Side-chain choices in a nanobody against an HxlR-type domain

How can one binding surface suit charged, polar and greasy side chains that lie close together? That is the problem posed by this site on an HTH hxlR-type domain-containing protein from Eubacteriales. Covering nonpolar surface is generally favorable, but a polar group taken out of water usually needs a well-placed partner in return.

The target sequence is: MEQTELEEFIESIRSSDISGECSVKRALDVVGGKWKLNILTLIVQLDTVRFNEMKRRLYGITNTMLTNSLKELEADKLIKRTQYNEMPLRVEYSLTEKGKSILPVLLELSKWWKQYTTDI

The binder is a nanobody (VHH) with this starting sequence: EVQLLESGGGEVQPGGSLRLSCAASGFTFSELFMSWYRQAPGKQREWVSTILDNGDTFYAESVKGRFTISRDNAKNTLYLQMSSLRAEDTAVYYCAAIDVLEYDGPDSDPGTWQYWGQGTLVTVKP

A model of the two together, with the target as the first chain:
Amino acid sequence: MEQTELEEFIESIRSSDISGECSVKRALDVVGGKWKLNILTLIVQLDTVRFNEMKRRLYGITNTMLTNSLKELEADKLIKRTQYNEMPLRVEYSLTEKGKSILPVLLELSKWWKQYTTDI
Amino acid sequence: EVQLLESGGGEVQPGGSLRLSCAASGFTFSELFMSWYRQAPGKQREWVSTILDNGDTFYAESVKGRFTISRDNAKNTLYLQMSSLRAEDTAVYYCAAIDVLEYDGPDSDPGTWQYWGQGTLVTVKP
């Protein structure tokens, strides 16, 4: 991140009203929670994924938790559900272009965490 | 929660016709895949037909051309129009459903379906 851009971001935080929402908080609300990020990264790993595969790989998730997380991710347009009218019928989940666009942000979070864990 | 209640069963002569209904409640009808199953005495439950949320339909080979599945989303009701009935069609008929988000087939596996009705008996006299 360029020094001028970081300085502007810091200034925006200092001048933010307490009752308002900042863009970072909004972004964390969209991808936050126990399961949504795990679902997104699972789809990155598999390209497309079906409901029962997600349930098998996301240890401890219930049908209700998975269904609600998928509804939220779909409503925020981060994933798409594709229905193939074939025998047998097949339904798959994949990332949208918006969903893919979060990957550089996740990379920066990963880099920060790796530096933190080696120093602490 | 989705609740399903079948009706319309009864006795019919070979070659006759019957229409089954399945009333659904639970505010999610338009978001369901729905199916009919049947269970003859002493047999396992067998898949009959599926209708998708978009109206696309699929049929078991044994009923193609004789049965028609349909849905009325405004009335929250699934239908099975049966014609050219045979003695082998005698069974308890069950309505089944699953949220489209949770579907992970196949249709022929009863474990695919989340909600079940209690069934309605169809008897085709020999």

All structures here are computed, and every effect on binding is estimated from those modelled interfaces rather than measured. Residues are numbered sequentially along each chain, without an antibody numbering scheme. Each round tests a binder substitution against the incumbent, the best design so far.

What happens when D104W puts tryptophan in place of an aspartate in the binder's CDR3 loop?

Prediction: A large predicted loss. D104 lies against target R50 and N52, forming a salt bridge with the arginine and hydrogen bonds with the asparagine's side chain and backbone. With tryptophan, the binder cannot be placed reliably, so its new contacts are unknown. A bulky, uncharged ring probably cannot sustain this polar network, and D104 stays.

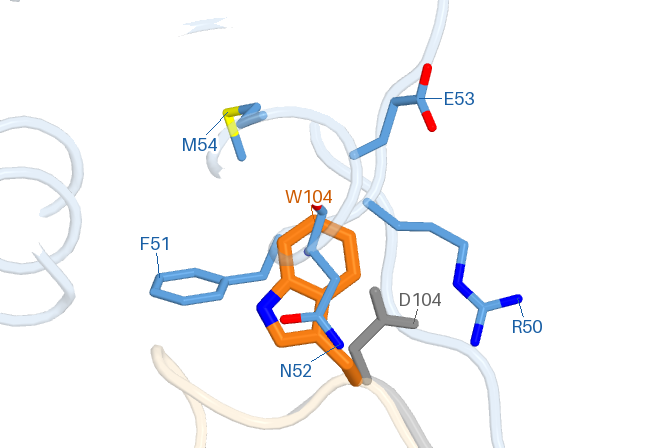
D104W is laid onto the earlier design's pose, with the old side chain gray, the new one orange, and target R50, F51, N52, E53 and M54 blue. Dashes in these pictures mark polar contacts in a single prediction; the text goes by what most predictions agree on, which may be fewer bonds.

How does the binder respond when E102A trims a CDR3 glutamate to alanine?

Prediction: It is predicted to bind more tightly, and the variant becomes the incumbent. E102 rests on target F51 and hydrogen-bonds to target T67, whereas alanine keeps only the F51 contact. Binder D99 now meets T67, while binder F58 leaves target N85 and D104 loses its bond to the target N52 side chain. A small nonpolar group may suit the F51 ring better than a carboxylate, outweighing the lost bonds.

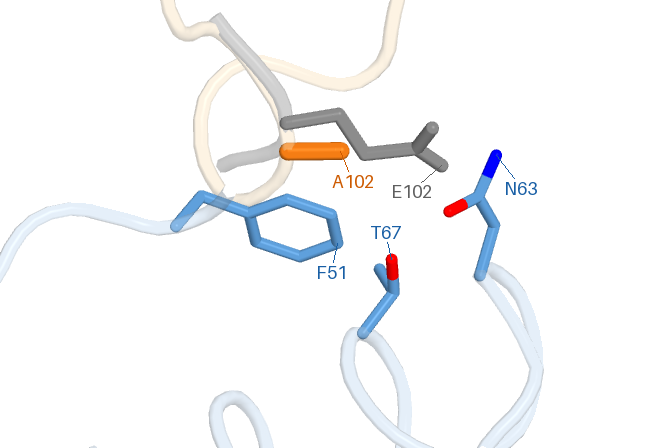
E102A is shown with target F51, N63 and T67.

What does E31D do by shortening an acidic side chain in CDR1?

Prediction: Modelled binding is about the same, so the incumbent keeps E31. The glutamate forms a salt bridge with target K71, while aspartate makes no consistent contact. That bridge seems to add little, perhaps because water competes for both charges.

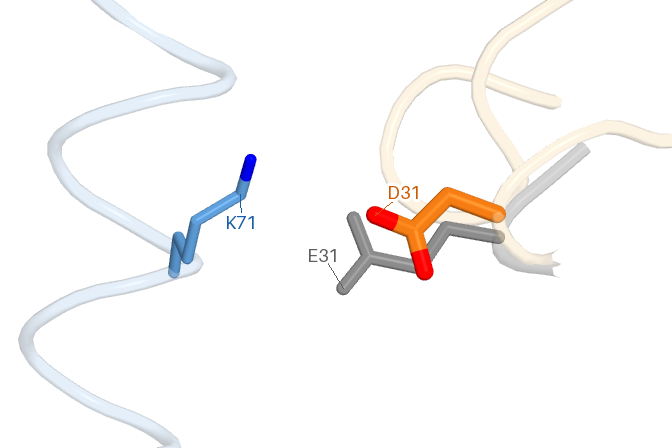
E31D appears beside target K71.

How does F33H, an exchange of rings in CDR1, affect binding?

Prediction: The variant is predicted to bind far more weakly, and F33 remains. Phenylalanine sits against target L89, but histidine leaves the arrangement of the complex uncertain. Its smaller, more polar ring is plausibly a poor partner for leucine.

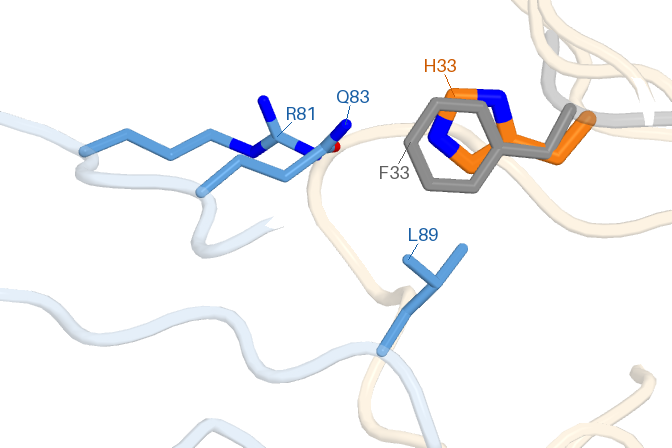
F33H is drawn with target R81, Q83 and L89.

What follows from D104E, which keeps the CDR3 charge and adds one methylene group?

Prediction: The predicted loss is large, so D104 is retained. Aspartate pairs with target R50 and hydrogen-bonds to the backbone of target N52, while the glutamate variant has no dependable placement. Charge alone appears insufficient, and the carboxylate probably has to sit at aspartate's distance from the loop.

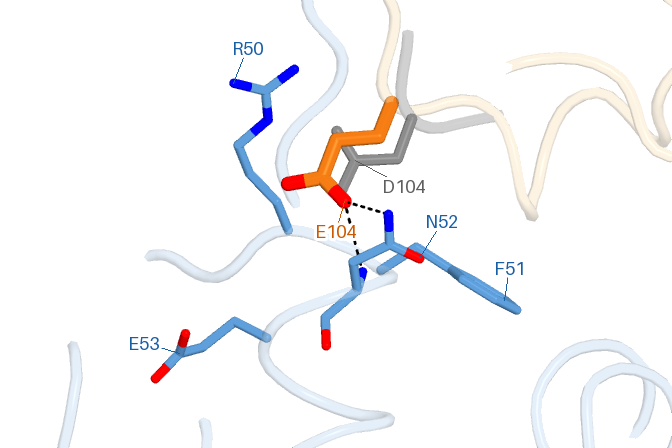
D104E is shown among target R50, F51, N52 and E53.

How does a phenyl ring fare at the same position, in D104F?

Prediction: Binding is expected to be much weaker, and the incumbent stands. No trustworthy bound arrangement emerges, and phenylalanine's side chain could supply neither the salt bridge to target R50 nor the hydrogen bond to target N52. Together, the replacements suggest that this spot needs both shortness and negative charge.

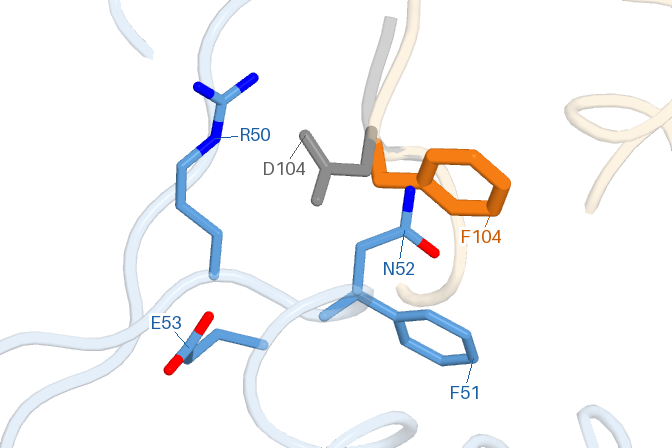
D104F appears with target R50, F51, N52 and E53.

What is the effect of Y103F, which removes a hydroxyl group from CDR3?

Prediction: A predicted loss, so Y103 stays. Both rings lie against target L89 and V91, and the differences arise elsewhere. Binder D99 loses its contact with target T67 and its salt bridge to target K71, while binder F58 regains target N85 and D104 recovers a hydrogen bond to target N52. The hydroxyl may help position the loop, although the ring's own contacts do not explain the result.

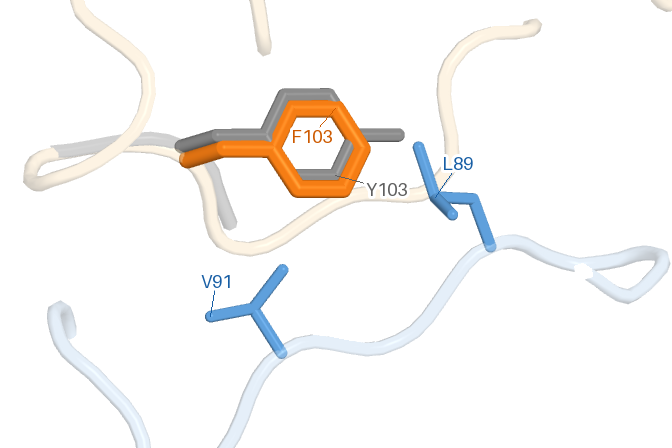
Y103F is drawn beside target L89 and V91.

What if Y103I puts a branched aliphatic side chain there instead?

Prediction: This variant is predicted to bind far more weakly and is set aside. Isoleucine touches target L89 and V91, as tyrosine does, so the contacts leave the drop unexplained. One possibility is that a broad, flat ring fits or supports the loop in a way that a shorter, branched chain cannot.

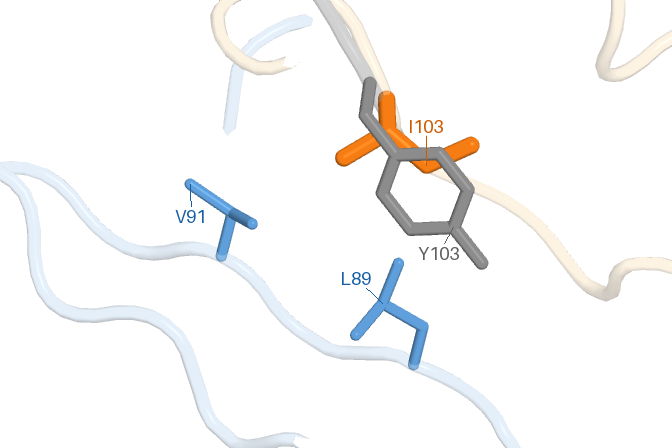
Y103I is shown with target L89 and V91.

Over in CDR2, what comes of exchanging aspartate for valine in D56V?

Prediction: A predicted gain, and V56 joins A102 in the incumbent. The aspartate hydrogen-bonds to target N85, whereas valine nestles against it. Neighboring binder residues add contacts: L52 with target N85, F58 with target E86, and D53 through a hydrogen bond to target Q83. Binder D99 loses its hold on target T67 and K71. Removing a strongly hydrated charge may let CDR2 settle more closely on this target loop.

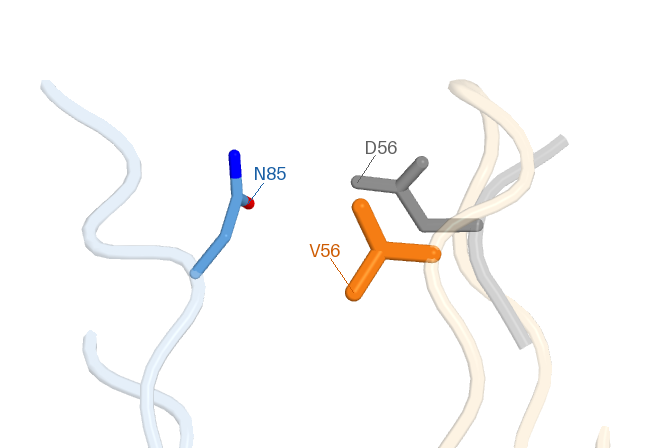
D56V appears next to target N85.

How does L101F, from leucine to a larger aromatic residue in CDR3, change things?

Prediction: The variant is predicted to bind more tightly, and F101 is carried forward. Leucine touches target T67, K71 and Y93. Phenylalanine gives up T67, keeps the others and reaches target L70, E74 and R81, with its backbone hydrogen bond to Y93 intact. Binder D99 also recovers its T67 contact and K71 salt bridge. The ring probably fills the space between the target's helix and strands more completely.

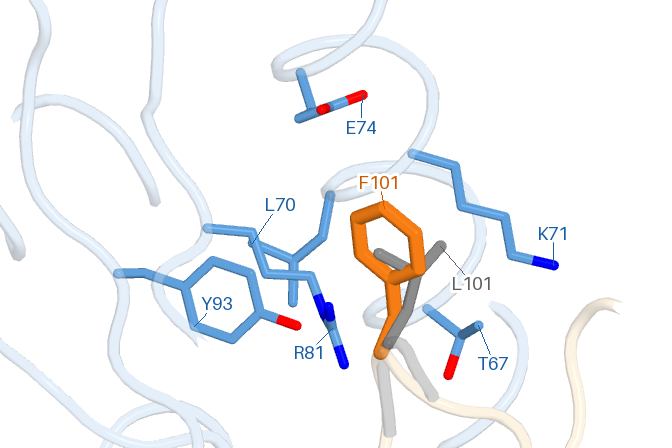
L101F is shown among target T67, L70, K71, E74, R81 and Y93.

What results when Y103E replaces the CDR3 tyrosine with an acid?

Prediction: A large predicted loss leaves Y103 in place. In the current incumbent, tyrosine leans on target L89 and hydrogen-bonds to its backbone. Glutamate does neither and only grazes target F51 and V91. A new hydrogen bond from binder D104 to the F51 backbone and a contact from binder D107 to target P88 do not compensate. This largely nonpolar patch seems to prefer a ring tipped with a hydrogen-bond donor.

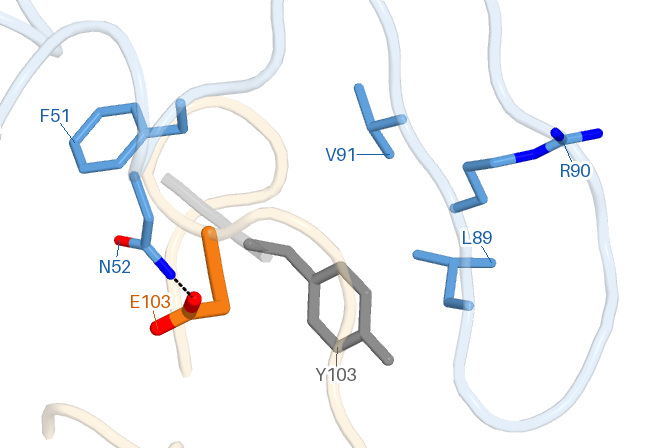
Y103E is drawn with target F51, N52, L89, R90 and V91.

What does V100S do by making a CDR3 side chain smaller and polar?

Prediction: Computed binding is essentially unchanged, and V100 is kept. Serine loses valine's packing against target R81 but preserves the backbone hydrogen bond to it, while framework residue W47 of the binder loses touch with target M87. Position 100 may therefore contribute mainly through its backbone.

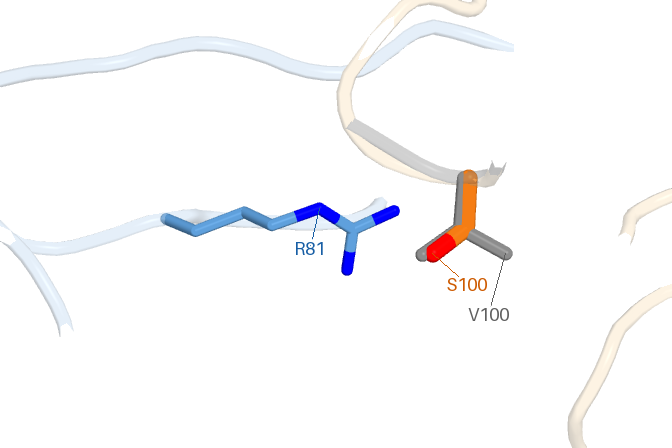
V100S appears beside target R81.

How does the binder take to D107P, which brings proline into CDR3?

Prediction: There is no clear predicted gain or loss, so D107 remains. Both residues rest against target M87, although binder F33 loses its contact with target L89. Touching the methionine apparently does not depend on a charge.

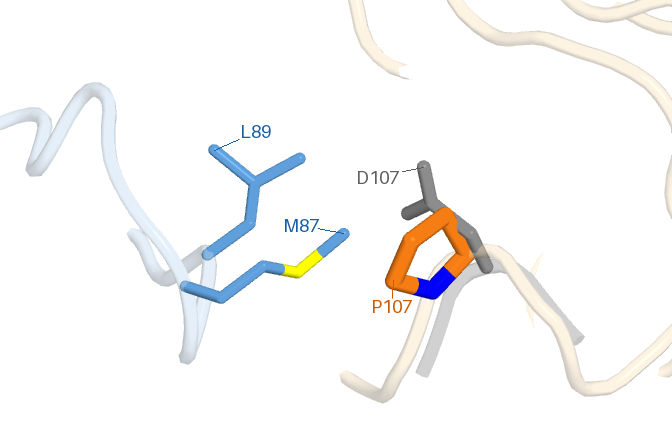
D107P is shown with target M87 and L89.

What happens when Q114K adds a positive charge near the end of CDR3?

Prediction: Predicted binding holds level, and the incumbent is unchanged. Glutamine only brushes target N63, and lysine finds no lasting partner. The position probably lies too near the edge of the interface for the charge to matter.

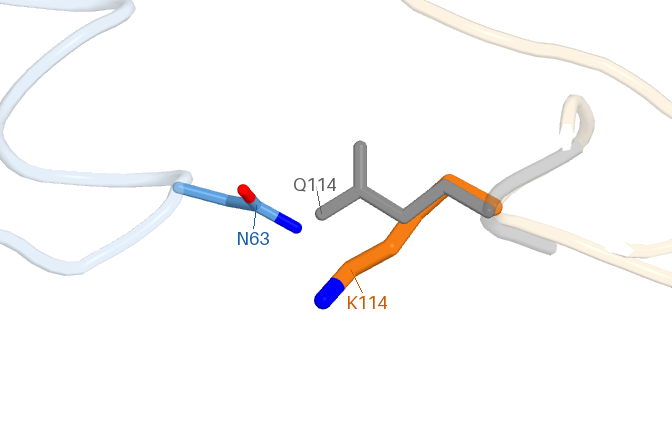
Q114K is drawn near target N63.

How does Q114N, with a shorter amide, compare?

Prediction: It is expected to bind about as well, and Q114 stays. Asparagine skims target N63 just as glutamine does, which again suggests a peripheral position.

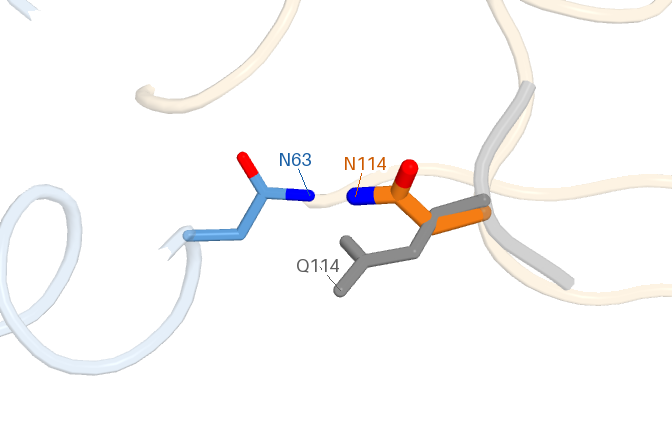
Q114N appears with target N63.

The best design overall carries E102A+D56V+L101F. It is predicted to bind far more tightly than the start, and its interface is modelled with confidence.

Its sequence is: EVQLLESGGGEVQPGGSLRLSCAASGFTFSELFMSWYRQAPGKQREWVSTILDNGVTFYAESVKGRFTISRDNAKNTLYLQMSSLRAEDTAVYYCAAIDVFAYDGPDSDPGTWQYWGQGTLVTVKP

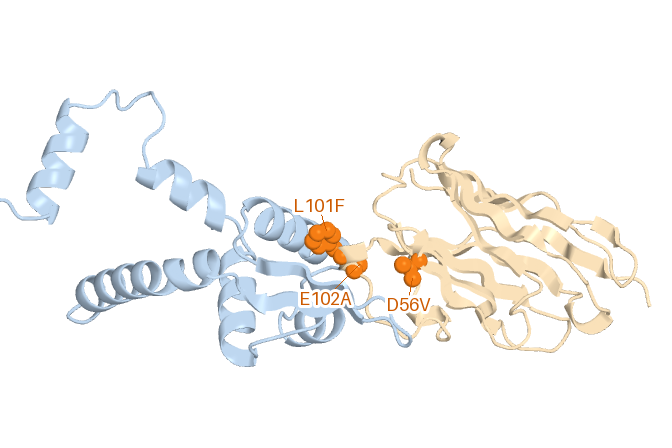
The whole final complex is shown with the target pale blue, the binder pale orange and the side chains of E102A+D56V+L101F as orange spheres.

What, then, does this target want from a binder? The predictions favor an interface centered on binder positions 101 to 104. They point to phenylalanine at 101, spanning target L70, K71, E74, R81 and Y93, and a small nonpolar residue at 102 against target F51. Tyrosine, hydroxyl included, is preferred at 103 beside target L89, and aspartate at 104 for target R50 and N52. Outside CDR3, they favor a nonpolar ring at 33 against target Q83, L89 and V91, and valine over aspartate at 56 beside target N85.

Binder positions 31, 100, 107 and 114 tolerate the substitutions tried, with no clear predicted benefit. The changes to avoid, on these predictions, are histidine at 33, giving up the ring or hydroxyl at 103, and an aromatic residue or even a slightly longer acid at 104.